The target is a DUF1963 domain-containing protein from Xanthomonas campestris pv. translucens.

Target sequence: MPAADTLPFDPAHPRAMHFAVGEETIGRSDVHFAQALGQPLDAVAAAWAARHALPQDDVDEALYAALNRSGHKLGGYPEFTQQDPRKPQDAQVLLLQLDSDDAMMWGDSGIANFFIDPADLQRGDFSRVAYTWDCY

Starting binder: MKGFMIPIDRKTIKKGKDTYLEIILKAKPIDNPDEVYELKLIRKLSEESKEFIDYLFKGYAKNPNAGRVLKFTISDDLN

This is the structural model for those sequences.
């Protein structure tokens, strides 16, 4: 964790959550991304650009945007400003992700992630949630 | 170097006729652990949303790779 922090939120009053239901696929920053994709991302991007006669930079930008997983959420896949601190063999999954916005700020526009073992989640046991955050 | 520890506590509570989902963040400065700062993130639940939230978390725990997600925004509008 970064060592010198201000409080990331204003504690003065409760804040409301406004949900949108969704599904998402694994993102580019997830520790399991390379295994899930099965080949280098730059190779996928190069093949797509060649097939469709598109500038390489445009394809790269679109893929990085499409594979980003930022924002506040419950479930889904994590995003990081630095890198995923999990190891590929860890069973923990994303419980809660908090991004930086008008309501909270994690250092320099950073992201906080809370990970949980699926067995603990199934039992409703939140006593062992793991917490991390990073910023630019 | 100094920082914050933020434990999480998720629960559903009743206030009168209404039911709420709360996510409670508690921050303790590393250099002053007797101070606790708390933020509550709150969602008032309807009957339909109670059923959906239960279904989401049960489904997610069984198969996290299915990619179920509740994205959200945060505001001061508690209605």

All structures and binding outcomes here are computed predictions, not laboratory measurements.

## Mutant 1

Problem: Binder Leu25, on strand 2, rests against target Phe9, Leu98 and Phe114; terminal Asn79 has no lasting contact. How would L25M+N79F fare against the parent, the best design so far?

Solution: Likely far worse. No reliable complex emerges to explain why. Flexible methionine may fill the hydrophobic pocket less well than leucine, but either mutation could be responsible.

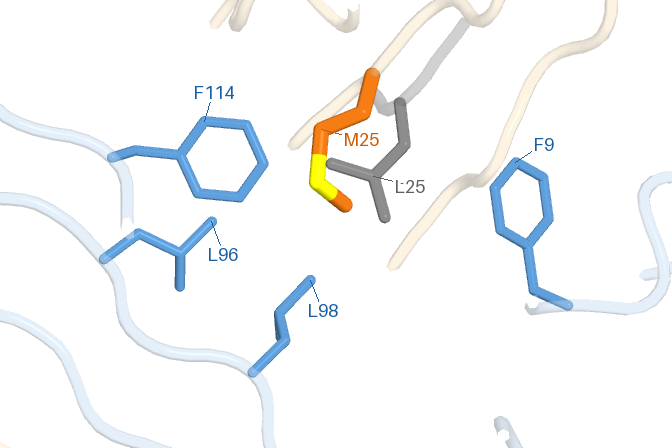
L25M beside target Phe9, Leu98 and Phe114, with the old side chain gray, the new one orange and target residues blue. These views use one predicted model apiece and draw its polar contacts as dashes; the discussion ignores those that don't recur across predictions.

## Mutant 2

Problem: On the binder's strands, Ile8 meets target Leu96, Phe114 and Val129, Leu21 meets Met17 and Phe19, and Glu38 grazes Phe9 and Pro11. What is predicted for I8V+L21T+E38I?

Solution: Decline, and a large one. The binder cannot be placed with confidence. Shrinking both Ile8 and Leu21 plausibly leaves hydrophobic surface poorly covered.

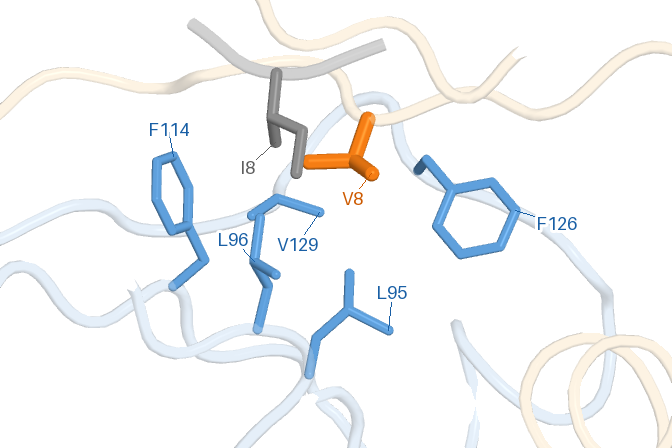
I8V with target Leu96, Phe114 and Val129.

## Mutant 3

Problem: Binder Asp77, in the tail, only brushes target Ala16 and His18. What is the computed verdict on D77H?

Solution: Neutral. Histidine brushes the same residues, suggesting that the negative charge contributes little.

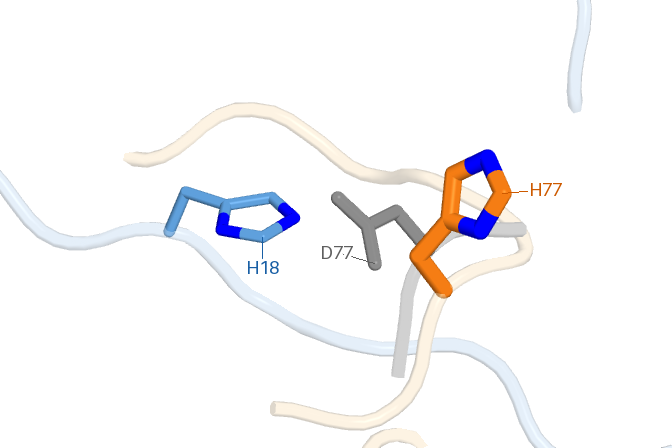
D77H near target His18.

## Mutant 4

Problem: Phe57, on the binder's helix, lies against target Leu74, Leu95 and Leu121. Would F57Y be a step backward?

Solution: No, a predicted step forward, and it becomes the parent. Tyrosine keeps target Leu95 and Leu121 but leaves Leu74. The ring still suits this hydrophobic patch, though no new hydrogen bond explains the gain.

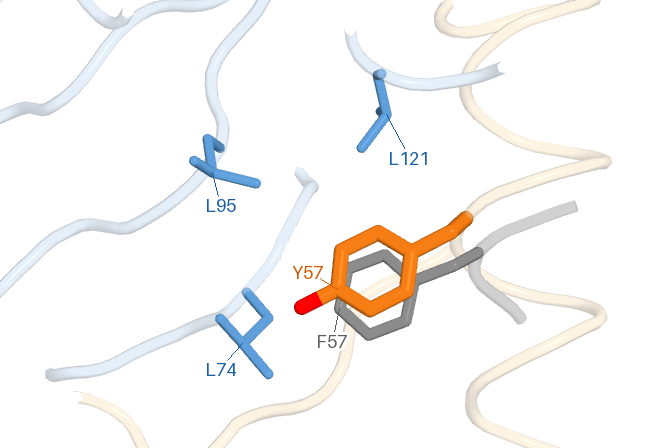
F57Y with target Leu74, Leu95 and Leu121.

## Mutant 5

Problem: Binder Glu38 skims target Phe9 and Pro11. Helical Tyr60 contacts target Gly75, Val93, Leu94 and Leu121 and hydrogen-bonds to the Gly76 and Leu94 backbones. Binder Gly67, in a loop, makes a backbone bond with target Glu24. Does E38Q+Y60V+G67A improve on the parent?

Solution: No, predicted binding declines. Gln38 stays peripheral and Ala67 adds contact with target Gly76 and Tyr77, but Val60 loses hold, as do binder Pro64 and Asn65. Valine's short reach and missing hydroxyl are the likeliest cause.

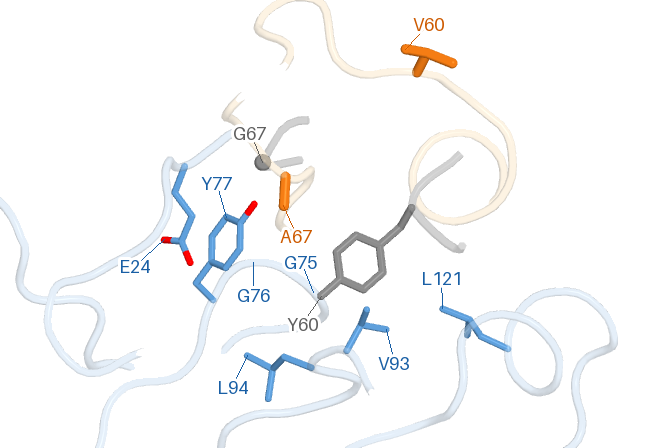
G67A and Y60V with target Glu24, Gly76, Tyr77 and Leu94.

## Mutant 6

Problem: Binder Lys71, on strand 4, pairs through its backbone with target Ala20, while Asp77 hardly reaches Ala16 and His18. Is K71D+D77F expected to bind better or worse?

Solution: Much worse, with no dependable complex to inspect. Aspartate is a poor strand former and may upset the pairing. Position 77 tolerated histidine, but phenylalanine could still share the blame.

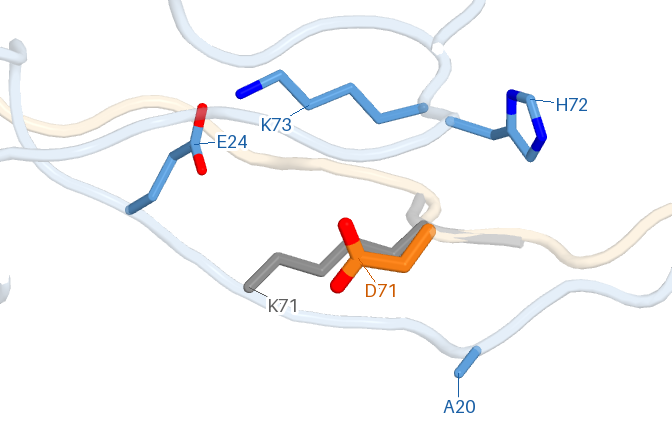
K71D with target Ala20, Glu24 and Lys73.

## Mutant 7

Problem: Binder Ile8 now touches target Leu95, Phe114 and Val129. From the binder's helix, Phe52 meets target Val21, and Ala61 meets Leu121 and Gln122. How would I8V+F52K+A61M fare?

Solution: Likely far worse. Lys52 and Met61 keep their partners, but Val8 disengages and binder Leu21, Leu25 and Tyr60 lose contacts. Both mutants carrying I8V fall sharply, hinting that isoleucine's extra reach matters, though neither isolates it.

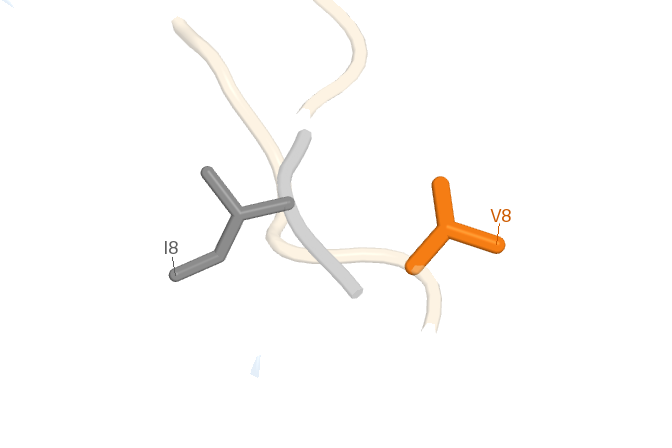
I8V, with the old binder laid onto the new pose and no target residue near enough to draw.

## Mutant 8

Problem: Binder Phe4, in the opening loop, covers target Thr6 and Leu7. On strand 3, Leu39 touches target Phe9, and Arg43 touches Met17 and Phe19. What is predicted for F4Y+L39H+R43G?

Solution: Improvement; this is the new parent. Tyr4 keeps its partners, while His39 adds target Arg15 and a hydrogen bond to the Asp10 backbone. Gly43 largely withdraws, and binder Leu45 now meets target Phe19. Histidine may suit this partly polar edge, but the credit cannot be divided.

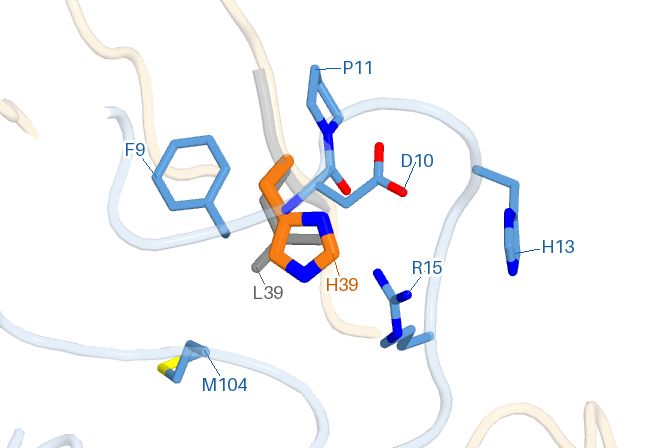
L39H with target Phe9, Asp10 and Arg15.

## Mutant 9

Problem: Glu48, on the binder's helix, leans on target Val21. What is the computed verdict on E48Q?

Solution: Neutral, so the parent stays. Glutamine touches target Val21 more lightly, and that nonpolar partner presumably has little use for a charge.

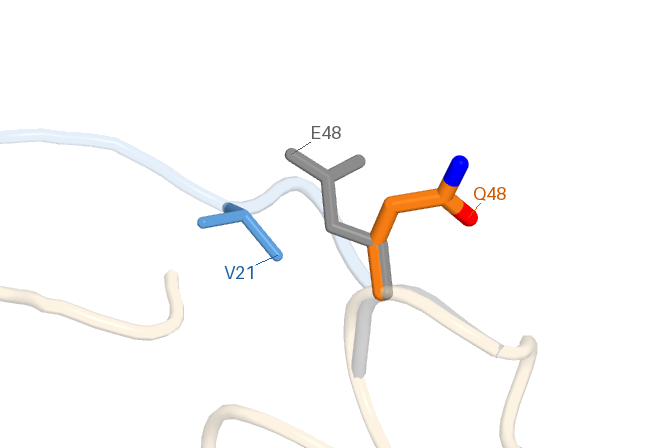
E48Q beside target Val21.

## Mutant 10

Problem: Binder Leu41, on strand 3, contacts target Met17. In the binder's loops, Leu45 meets target Phe19 and Pro64 meets Val93. Would L41Y+L45I+P64F be a step backward?

Solution: Yes, predicted binding worsens greatly. Tyr41 adds target Arg15 and Met104, but Ile45 and Phe64 lose their contacts. Binder His39 and Ile74 also lose partners, so tyrosine may crowd them, while removing proline may loosen its loop.

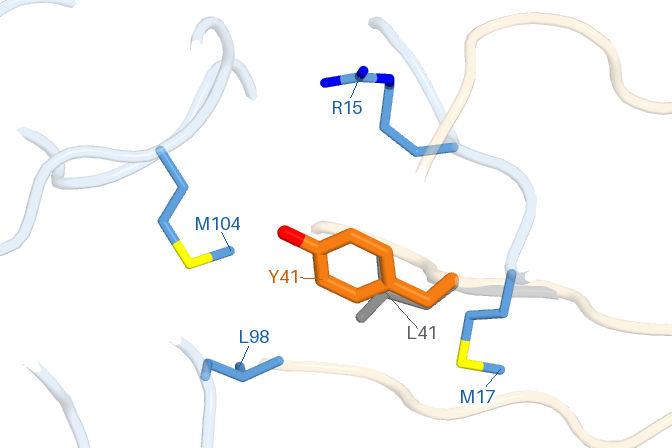
L41Y with target Arg15, Met17 and Met104.

## Mutant 11

Problem: Binder Leu56, on the helix, touches target Leu121, and Asn65, in the following loop, hydrogen-bonds through the backbone with target Tyr77. Leu70, on strand 4, sits among target Phe19, Val21 and Leu74, pairing with the last. Does L56I+N65Q+L70Y improve on the parent?

Solution: No, computed binding declines. Ile56 shifts to target Leu74, and Gln65 loses the bond. Tyr70 keeps its partners, but binder Leu21, Glu48 and Tyr60 lose contacts, perhaps displaced by the larger ring.

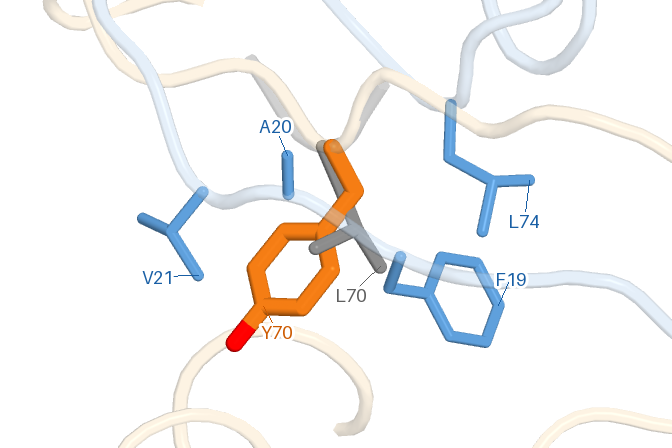
L70Y with target Phe19, Val21 and Leu74.

## Mutant 12

Problem: Asn79, the binder's last residue, makes no persistent contact. Is N79Q expected to bind better or worse?

Solution: Neither; it is about the same. Glutamine just grazes target His18, probably too lightly to matter.

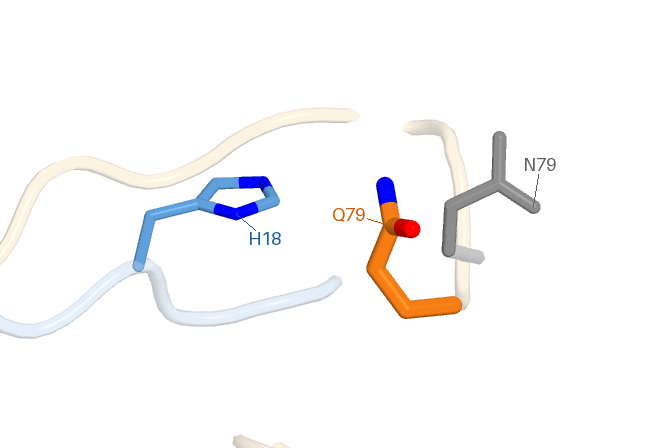
N79Q near target His18.

## Mutant 13

Problem: On binder strand 4, Arg68 pairs with target Gly76. Phe72 pairs with target His72 and nestles among Met17, Phe19, Lys73, Leu96 and Leu98. How would R68K+F72Y fare?

Solution: Likely worse. Lys68 loses the backbone bond, and binder Asn65 loses its bond to target Tyr77. Tyr72 keeps every partner but may bury an unsatisfied hydroxyl. Either mutation could explain the drop.

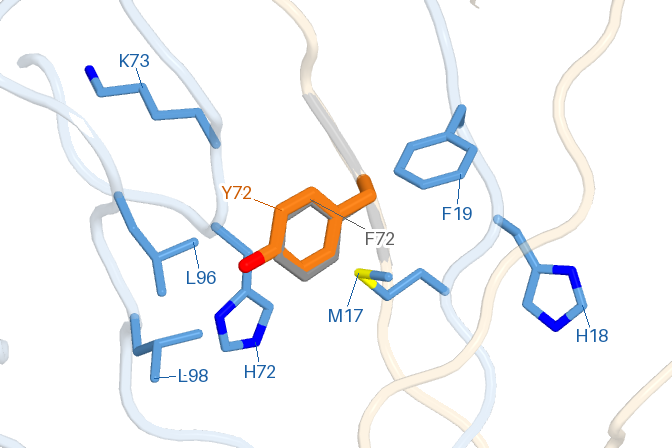
F72Y with target Met17, Phe19, Leu96 and Leu98.

## Mutant 14

Problem: Binder His39 touches target Phe9 and Arg15 and bonds to the Asp10 backbone, while Phe72 fills the pocket extending to target Leu96 and Leu98. What change is predicted for H39I+F72I?

Solution: None. Ile39 trades the hydrogen bond for nonpolar contact with target Pro8 and Pro11. Ile72 no longer reaches target Leu96 or Leu98, but binder Leu41 picks up Leu98. Neither ring seems essential, although opposing effects could cancel.

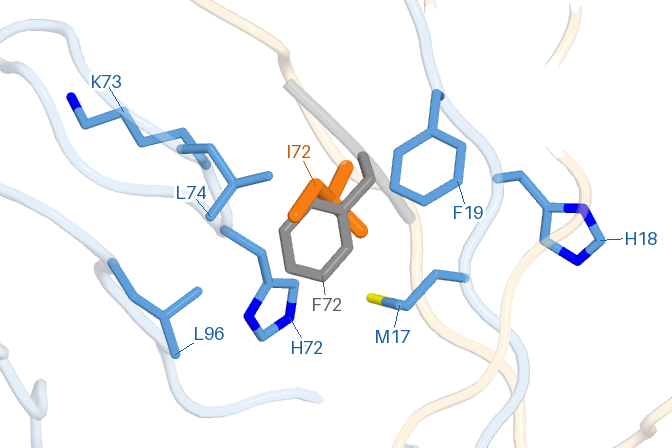
F72I with target Met17, Phe19 and Leu96.

## Mutant 15

Problem: Binder Met1 scarcely meets target Asp5, and Arg10, on strand 1, lies against target Phe126. What is the computed verdict on M1G+R10M?

Solution: Beneficial, and it becomes the parent. Gly1 makes backbone hydrogen bonds with target Tyr131 and Trp133, Met10 keeps Phe126, and binder Ile6 gains Phe114. Glycine may let the terminus tuck in, and uncharged methionine may suit the aromatic surface; their shares are unknown.

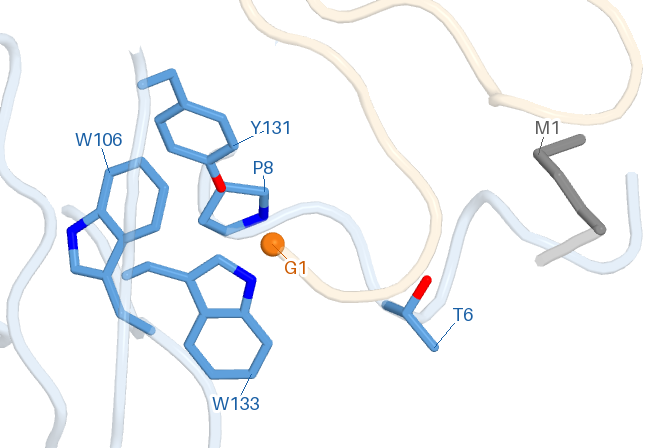
M1G with target Tyr131 and Trp133, the old binder laid onto the new pose.

## Mutant 16

Problem: Binder Phe72 occupies its hydrophobic pocket, Thr73 pairs with target His18, and Asp76, in the tail, forms a salt bridge with target Arg15. Would F72R+T73I+D76E be a step backward?

Solution: Yes, predicted binding worsens sharply. Strand pairing survives, but Arg72 retains only target Met17 and His72, and Glu76 loses the bridge. A charge in the pocket is the main suspect, since Mutant 14 also lacks the bridge and holds level.

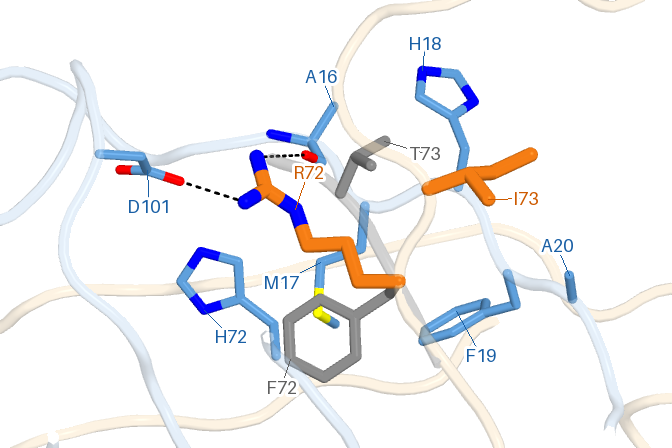
F72R and T73I with target Met17, His18 and His72.

## Mutant 17

Problem: Binder Gly1 bonds with target Tyr131 and Trp133, and Ile6, in the same loop, touches Trp106, Phe114 and Tyr131. Binder Tyr60 contacts target Gly75 and Val93 and bonds to the Leu94 backbone. Does G1M+I6F+Y60V improve on the parent?

Solution: No, predicted binding declines. Phe6 adds target Pro8, but Met1 and Val60 both disengage. As in Mutant 5, binder Asn65 also loses its bond, suggesting that Tyr60 steadies the neighboring loop.

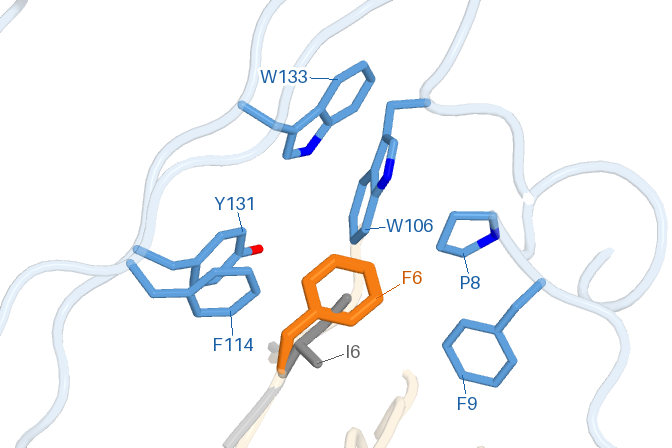
I6F with target Pro8, Trp106, Phe114 and Tyr131.

## What the target wants

The best design is Mutant 15, carrying M1G+F4Y+R10M+L39H+R43G+F57Y, and it is predicted to bind far better than the starting binder.

Final binder: GKGYMIPIDMKTIKKGKDTYLEIILKAKPIDNPDEVYEHKLIGKLSEESKEFIDYLYKGYAKNPNAGRVLKFTISDDLN

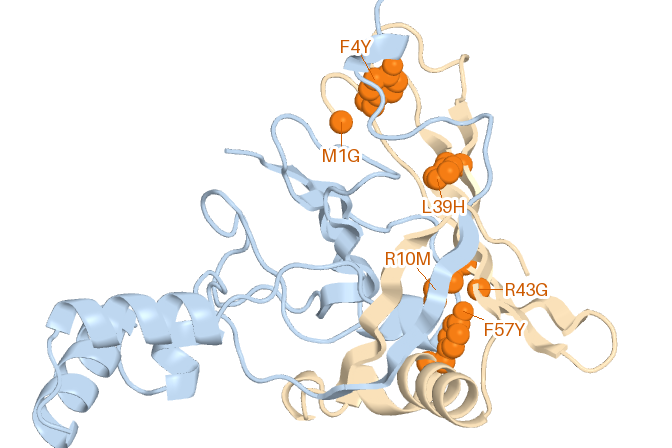
The final complex, with the target pale blue, the binder pale orange and side chains that differ from the start as orange spheres.

The predictions favor a binder that pairs backbones with the target: binder Lys40 and Ile42 with target Arg15 and Met17, and binder residues 67–75 with target stretches Ala16–Glu24 and His72–Gly76. Around this pairing they favor hydrophobic side chains, notably Ile8, Leu21, Leu25, Leu41 and Leu70, with phenylalanine or possibly isoleucine at binder position 72.

On the binder's helix, they favor Tyr57 against target Leu121 and Tyr60 reaching the target Leu94 backbone. Glycine at binder position 1, Met10 and His39 all belong to improved combinations, while positions 48, 77 and 79 tolerate the polar swaps tried.

The predictions discourage shortening binder Ile8 or Tyr60, putting a hydroxyl or charge at 72, placing tyrosine at 41 or 70, and introducing aspartate at 71. Each of these was tried only alongside other mutations, so each warning remains an inference.